The target is a PadR family transcriptional regulator from Chloroflexota, possibly one domain of it.

Target sequence: MSLAHAILGLLNYQPMSGYDLKHLAFDRTIAHFWPADQAQIYRTLDKMAGEGWIAGELEVQSDRPNRRVFTITEAGRAELDRWLHTPQAIPAHREAFLVQMFFAAQLPDAVILEHIDQQIAARQARLDQFGQIIAPSPDEGPLRREQVFWRLTLEFGLAHERMCIEWLELSKQTIRSAAQPPDTKDAPHEG

Starting minibinder: GKITKEELLKIRRKNMEKLVRKLEELEEAGASKKEIKAANHEIWDNPFEYHRKFKELEEEEKAEQ

Co-folded model of the target and the binder:
Amino acid sequence: MSLAHAILGLLNYQPMSGYDLKHLAFDRTIAHFWPADQAQIYRTLDKMAGEGWIAGELEVQSDRPNRRVFTITEAGRAELDRWLHTPQAIPAHREAFLVQMFFAAQLPDAVILEHIDQQIAARQARLDQFGQIIAPSPDEGPLRREQVFWRLTLEFGLAHERMCIEWLELSKQTIRSAAQPPDTKDAPHEG
Amino acid sequence: GKITKEELLKIRRKNMEKLVRKLEELEEAGASKKEIKAANHEIWDNPFEYHRKFKELEEEEKAEQ
């Protein structure tokens, strides 16, 4: 369960409530590779408490709602360490758009080219969102070891979206070139 | 008097809450992205320093046993 291990990693650094996990991490620092909604976080915390990986204590505050604050246990640290040492398989890759592309011979070129343009626009919007993520920068001095790894995960997101956009642009070129009959090279080109 | 692991965790929790309040106040005030970035980094940099101190205390306790 990668969500549970993300929570274990966060709690290994400090005690946090479900609100803190959502607000400080899943909406900010790790949103780009492991988004999680509030219901998923609280259900996962319940399971982790049942496994004995974390312990909850009610925190009473006079100027804020009462919150359950979780701390990682020795069993939770052992599980995090085990999981960090476990090689991870490459996940199955499933994208509905690739199914559309695979069968696009059934479409007029104008239709698939418009689908590609919509994909480029969506990917560019996501790339712009990654540019707004507040992440450690080497421009502000040497990064601490933990910050180096956090930065690498952001760089993966940037590289992934850039790669997708590049592939989509090349796909448009390929589709346009395939629409020209092989003997069009014998005719004048508009350049 | 050495500080216990439990006391260190309580200090970390209180310090994190202070830094989170600072971040929330900056956001409510419409502070710049640079100011918000610095406040956010402080929350996460500070817990890493306390984590290392906690591990040092654990190693000292084991060496004394």
């Amino acid at each position: 369960m990668s969500l549970a291990h993300a929570i274990l990693g966060l709690l290994n650094y400090q005690p946090m409530s479900g609100y803190d996990l959502k607000h400080l991490a899943f909406d900010r620092t790790i949103a780009h590779f492991w988004p999680a909604d509030q219901a998923q976080i609280y259900r996962t915390l319940d399971k982790m408490a049942g496994e004995g990986w974390i312990a909850g204590e009610l925190e009473v505050q006079s100027d804020r709602p009462n919150r359950r604050v979780f701390t990682i246990t020795e069993a939770g640290r052992a599980e995090l360490d085990r999981w960090l040492h476990t090689p991870q398989a490459i996940p199955a890759h499933r994208e509905a758009f690739l199914v559309q592309m695979f069968f696009a011979a059934q479409l007029p070129d104008a239709v698939i080219l418009e689908h590609i343009d919509q994909q480029i626009a969506a990917r560019q919007a996501r790339l712009d969102q990654f540019g707004q993520i507040i992440a450690p920068s080497p421009d502000e001095g040497p990064l601490r070891r933990e910050q180096v790894f956090w930065r690498l995960t952001l760089e993966f997101g940037l590289a992934h979206e850039r790669m997708c956009i590049e592939w989509l642009e090349l796909s448009k070129q390929t589709i346009r070139s395939a629409a020209q009959p092989p003997d069009t090279k014998d005719a004048p080109h508009e350049g | 008097g050495k500080i216990t692991k439990e006391e260190l965790l309580k200090i970390r929790r209180k310090n994190m809450e202070k830094l989170v309040r600072k971040l929330e106040e900056l956001e409510e005030a419409g502070a710049s992205k640079k100011e918000i970035k610095a406040a956010n980094h402080e929350i996460w940099d500070n817990p890493f320093e306390y984590h290392r101190k906690f591990k040092e205390l654990e190693e000292e306790e084991k060496a004394e046993q």

Every structure and outcome here is a computer prediction; nothing was measured in a lab.

## Mutant 1

In binder helix 1, Arg12 hydrogen-bonds to target Tyr13's backbone, Glu17 sits near target Glu59, and Glu27 pairs with target Arg28. What follows from Arg12 to Gln, Glu17 to Gln and Glu27 to Arg?

Result: Predicted binding holds steady, so the start remains the running best. Gln12 hydrogen-bonds to target Gln14, and Gln17 to Glu59 and Gln61. Arg27 faces a like charge, perhaps offsetting the repulsion relieved at position 17.

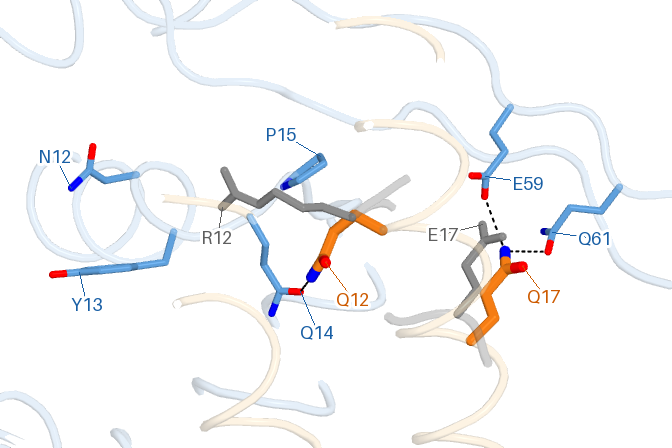
Arg12 to Gln and Glu17 to Gln near target Tyr13, Gln14 and Glu59, with old side chains gray, new ones orange and target residues blue. In every panel, a dashed line is a polar contact in that particular model; the text follows the consensus of the predictions, so the two can differ.

## Mutant 2

Also in helix 1, Leu9 touches target Pro15, and Met16 touches target Gln14, Met16 and Asp20. What about Leu9 to Phe with Met16 to Phe?

Result: The modelled interface improves, making this the running best. Phe9 additionally reaches target Val69, and Phe16 reaches Leu24. The rings probably bury more nonpolar surface, though their contributions are not separated.

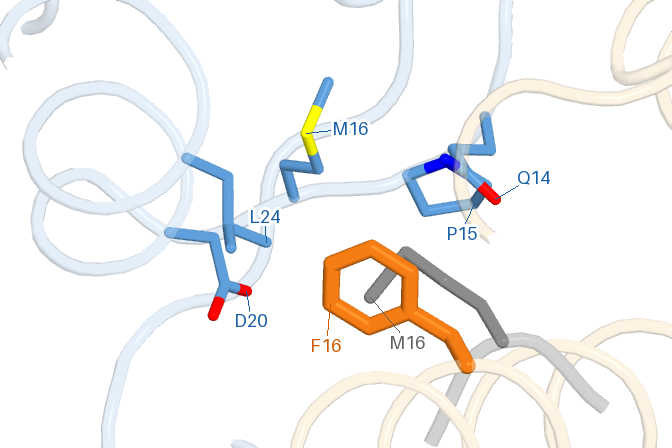
Met16 to Phe near target Gln14, Met16, Asp20 and Leu24.

## Mutant 3

Binder Arg12 now contacts target Gln14, Arg13 pairs with target Asp20 and Glu59, and Tyr50 in helix 2 touches target Pro15. How do Arg12 to Gln, Arg13 to His and Tyr50 to Trp fare?

Result: This mutant is predicted to bind more weakly and is dropped. Gln12 only grazes the target, Trp50 makes no lasting contact, and His13 hydrogen-bonds to Glu59 but loses both salt bridges. Those lost bridges are a plausible, unisolated cause.

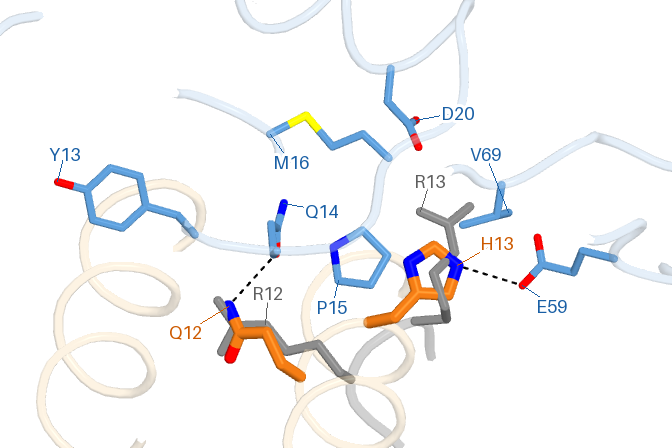
Arg13 to His and Arg12 to Gln near target Gln14, Asp20 and Glu59.

## Mutant 4

Leu23 in helix 1 just brushes target Leu24 and Arg28. What does Leu23 to Tyr do?

Result: The modelled interface deteriorates, so Leu23 stays. Tyr23 lies against Arg28 and hydrogen-bonds to it, while binder Arg12 loses its bond to target Gln14. The contacts do not clearly explain the decline.

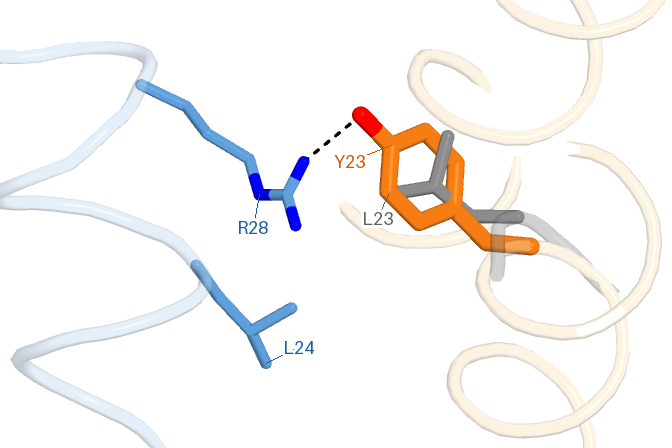
Leu23 to Tyr near target Leu24 and Arg28.

## Mutant 5

Binder Phe9 covers target Pro15 and Val69, and Val20, further along helix 1, meets target Leu24. What happens with Phe9 to Val and Val20 to Met?

Result: Weaker binding is predicted, and neither change is kept. Met20 still meets Leu24, but Val9 scarcely reaches Pro15. Valine may be too short for this patch.

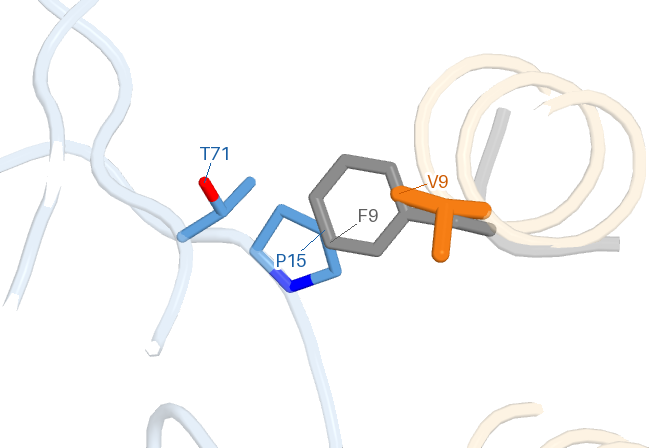
Phe9 to Val near target Pro15 and Thr71, with the old binder overlaid on the new pose.

## Mutant 6

At that same Pro15 and Val69 patch of the target, what comes of Phe9 to Tyr?

Result: The modelled interface deteriorates, and Phe9 stays. Tyr9 keeps Pro15 but loses Val69, suggesting that the polar hydroxyl fits this nonpolar spot poorly.

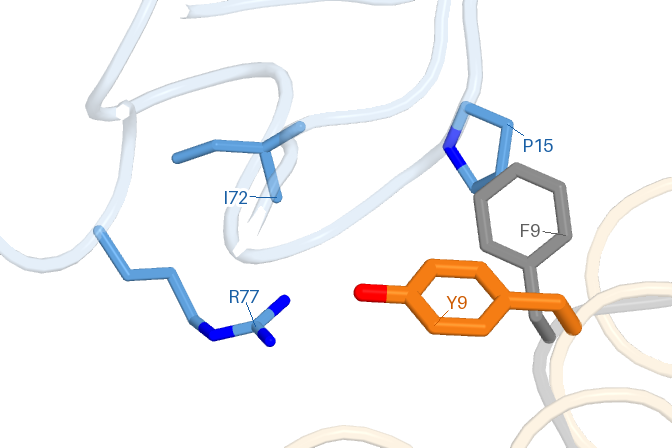
Phe9 to Tyr near target Pro15, with the old binder overlaid on the new pose.

## Mutant 7

Binder Glu17 lies near target Asp20 and Glu59. In helix 2, Pro47 touches target Tyr13, and Arg52 has no regular partner. What of Glu17 to Lys, Pro47 to Ala and Arg52 to Tyr?

Result: Predicted to bind more tightly, this becomes the running best. Lys17 forms a salt bridge with Glu59, Tyr52 hydrogen-bonds to target Glu146, and Ala47 makes only faint contact. Turning repulsion into attraction may help, but the three changes share the credit.

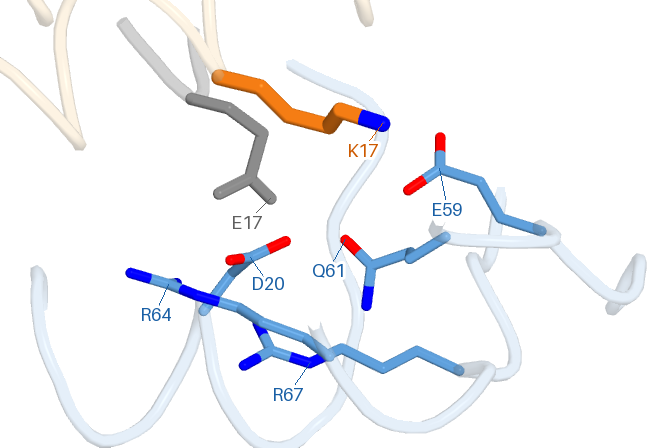
Glu17 to Lys near target Asp20, Glu59 and Gln61.

## Mutant 8

Asp45 in helix 2 forms a salt bridge with target Arg144. Does Asp45 to Glu matter?

Result: The modelled interface is essentially unchanged, and Asp45 stays. Glu45 makes the same bridge, so the extra length appears unimportant.

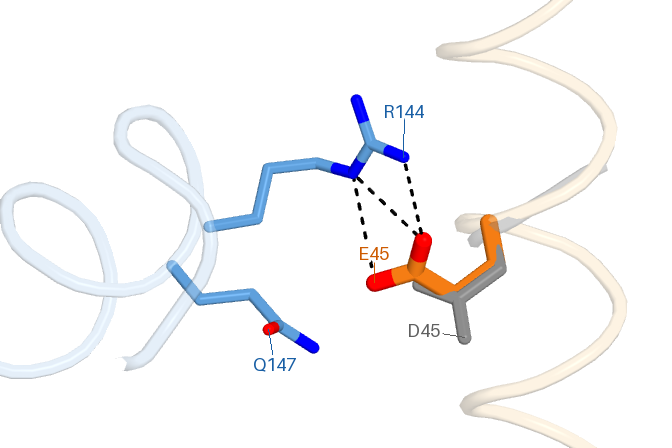
Asp45 to Glu near target Arg144 and Gln147.

## Mutant 9

In helix 2, Asn40 touches target Ile134, and Glu58 pairs with target Arg77. What follows from Asn40 to Thr and Glu58 to Lys?

Result: Predicted binding is about the same, and neither is kept. Thr40 only grazes target Arg28. Lys58 sits near Arg77's like charge but pairs with target Glu74, which may compensate.

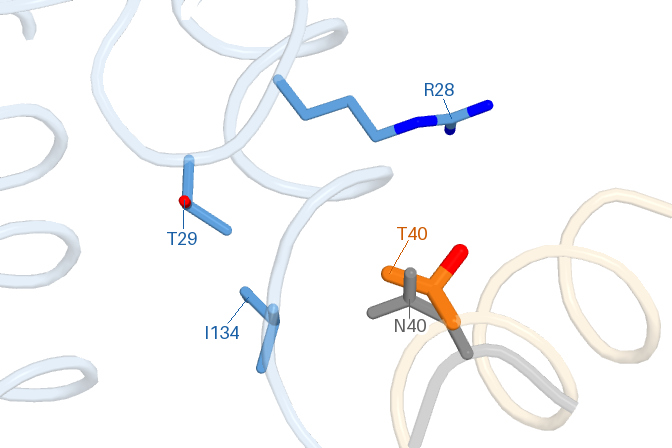
Asn40 to Thr near target Arg28, Thr29 and Ile134.

## Mutant 10

Binder Arg12 again hydrogen-bonds to target Tyr13's backbone. How does Arg12 to Val fare?

Result: The prediction hardly moves, and Arg12 stays. Val12 loses the bond and just brushes target Gln14, so that bond seems dispensable.

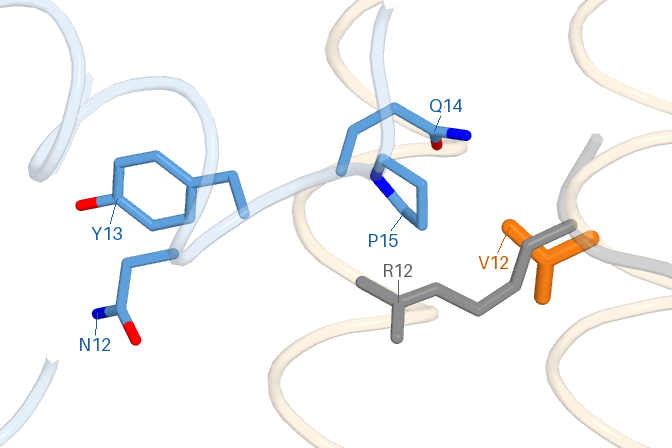
Arg12 to Val near target Tyr13 and Gln14.

## Mutant 11

Binder Phe16 spans target Gln14, Met16, Asp20 and Leu24. What does Phe16 to Leu do?

Result: The modelled interface holds level, and Phe16 stays. Leu16 keeps only Gln14, while binder Trp44 regains target Leu24. A ring seems optional here, hinting that Phe9 mattered more in mutant 2.

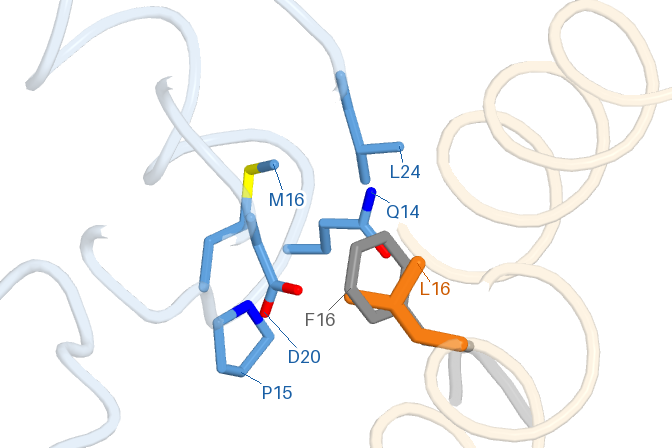
Phe16 to Leu near target Gln14, Met16, Asp20 and Leu24.

## Mutant 12

Binder Asp45 still pairs with target Arg144. What about Asp45 to Tyr?

Result: Predicted binding is again similar, so Asp45 remains. Tyr45 rests against Arg144 without a salt bridge. Either packing substitutes for the charge, or this position contributes little.

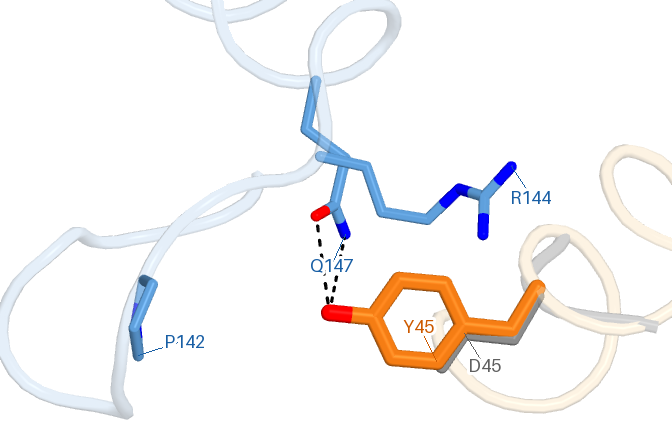
Asp45 to Tyr near target Pro142, Arg144 and Gln147.

## Mutant 13

Phe48 in helix 2 nestles among target Tyr13, Arg144, Glu146 and Trp150. What happens with Phe48 to Lys?

Result: The mutant is predicted to bind far more weakly and is dropped. Lys48 gains a salt bridge with Glu146 but loses the other partners. A charge pair apparently cannot replace a ring seated among aromatic side chains.

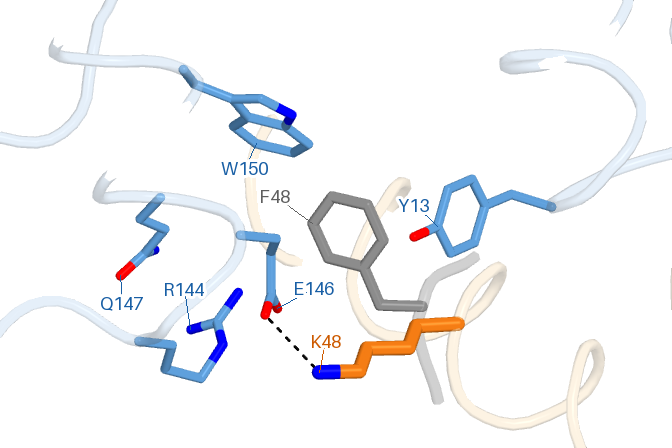
Phe48 to Lys near target Tyr13, Arg144, Glu146 and Trp150.

## Mutant 14

Trp44, a turn earlier in helix 2, contacts target Leu10, Met16 and Trp150. What comes of Trp44 to Tyr?

Result: The modelled interface deteriorates, so Trp44 stays. Tyr44 retains only Trp150, probably because its smaller ring underfills this hydrophobic site.

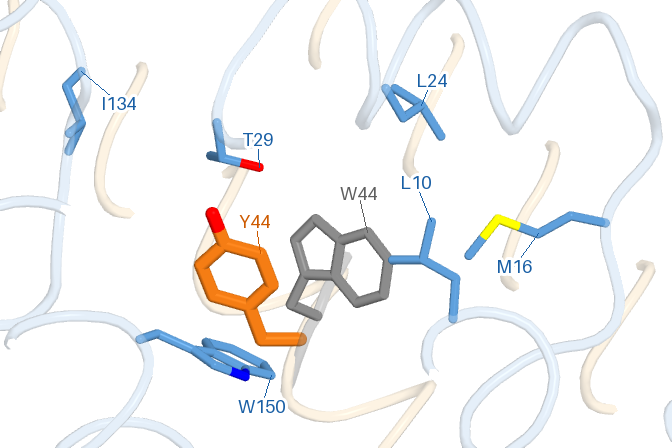
Trp44 to Tyr near target Leu10, Met16 and Trp150.

## Mutant 15

Phe54, late in helix 2, makes glancing contact with target Arg77. How does Phe54 to Glu fare?

Result: Tighter binding is predicted, and this becomes the running best. Glu54 forms a salt bridge with Arg77. An acid likely suits this positive neighbor better than a largely unused ring.

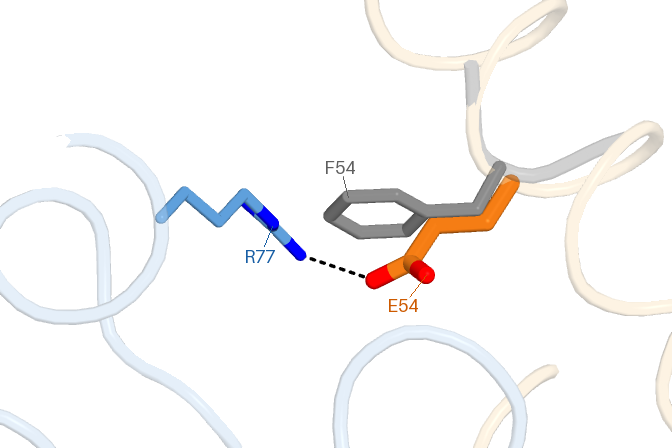
Phe54 to Glu near target Arg77.

## Mutant 16

Binder Lys17 pairs with target Glu59, and Ala47 now touches target Gln14. What follows from Lys17 to Tyr and Ala47 to Met?

Result: The modelled interface deteriorates, and both are discarded. Tyr17 lies against target Gln61 and Arg67, while Met47 adds target Met16. Losing the Glu59 bridge may be responsible, though binder Glu58 also loses its bridge to target Arg77.

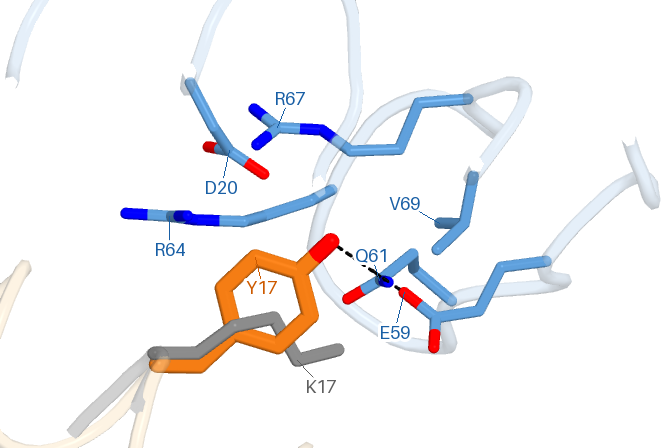
Lys17 to Tyr near target Glu59, Gln61 and Arg67.

## Mutant 17

Glu27 in helix 1 forms a salt bridge with target Arg28. Does Glu27 to Met matter?

Result: Predicted binding is comparable, and Glu27 stays. Met27 leans on Arg28 instead. Together with mutant 1, this suggests the charge here counts for little.

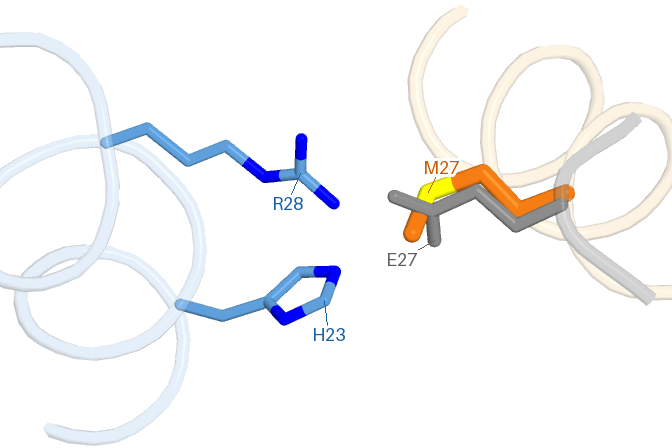
Glu27 to Met near target His23 and Arg28.

## Mutant 18

Binder Asn40 in helix 2 touches only target Ile134. What does Asn40 to Tyr do?

Result: The modelled interface improves, giving a new running best. Tyr40 contacts target Leu24, Arg28, Thr29 and Ile134, and hydrogen-bonds to Leu24's backbone. It probably fills space that the shorter Asn and Thr leave open.

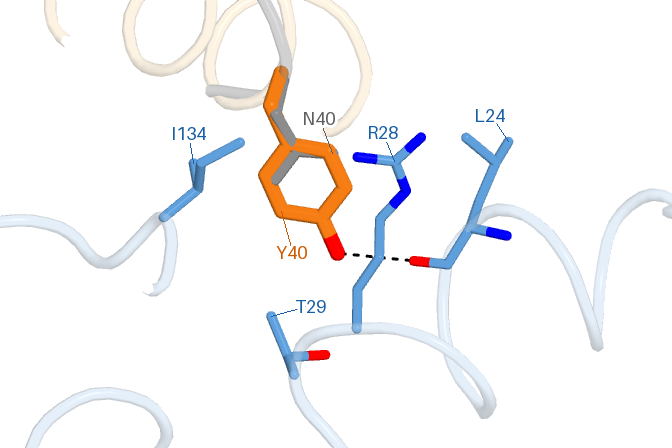
Asn40 to Tyr near target Leu24, Arg28, Thr29 and Ile134.

## The overall best

Mutant 18 is the overall best, predicted to bind far more tightly than the start. It carries the changes to Phe9, Phe16, Lys17, Tyr40, Ala47, Tyr52 and Glu54.

Final sequence: GKITKEELFKIRRKNFKKLVRKLEELEEAGASKKEIKAAYHEIWDNAFEYHYKEKELEEEEKAEQ

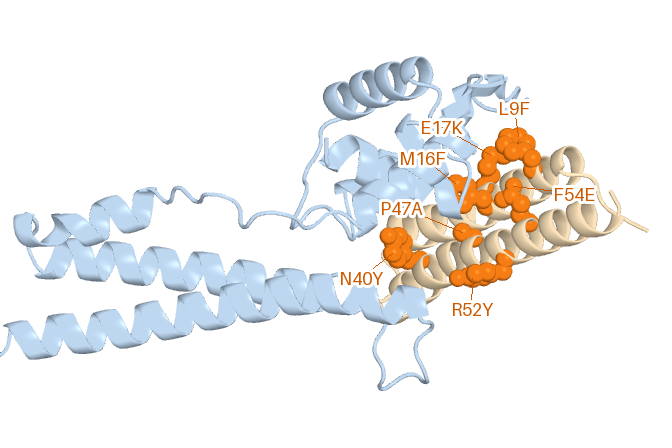
The final complex, with the target pale blue, the binder pale orange and changed side chains as orange spheres.

## What this target wants

The predictions favor large rings on the binder: Phe48 against target Tyr13 and Trp150, Trp44 against Leu10, Met16 and Trp150, Tyr40 between Leu24 and Ile134, and Phe9 over Pro15 and Val69.

They also favor complementary charges, most clearly binder Glu54 beside target Arg77. Binder Arg13 and Lys17 appear to suit the target's acidic Asp20 and Glu59, though both were tested only alongside other changes. Binder positions 12, 16, 27 and 45 tolerate the substitutions tried.

The predictions argue against lysine at binder position 48, a smaller ring at 44, tyrosine at 9 or 23, and probably a short side chain at 9.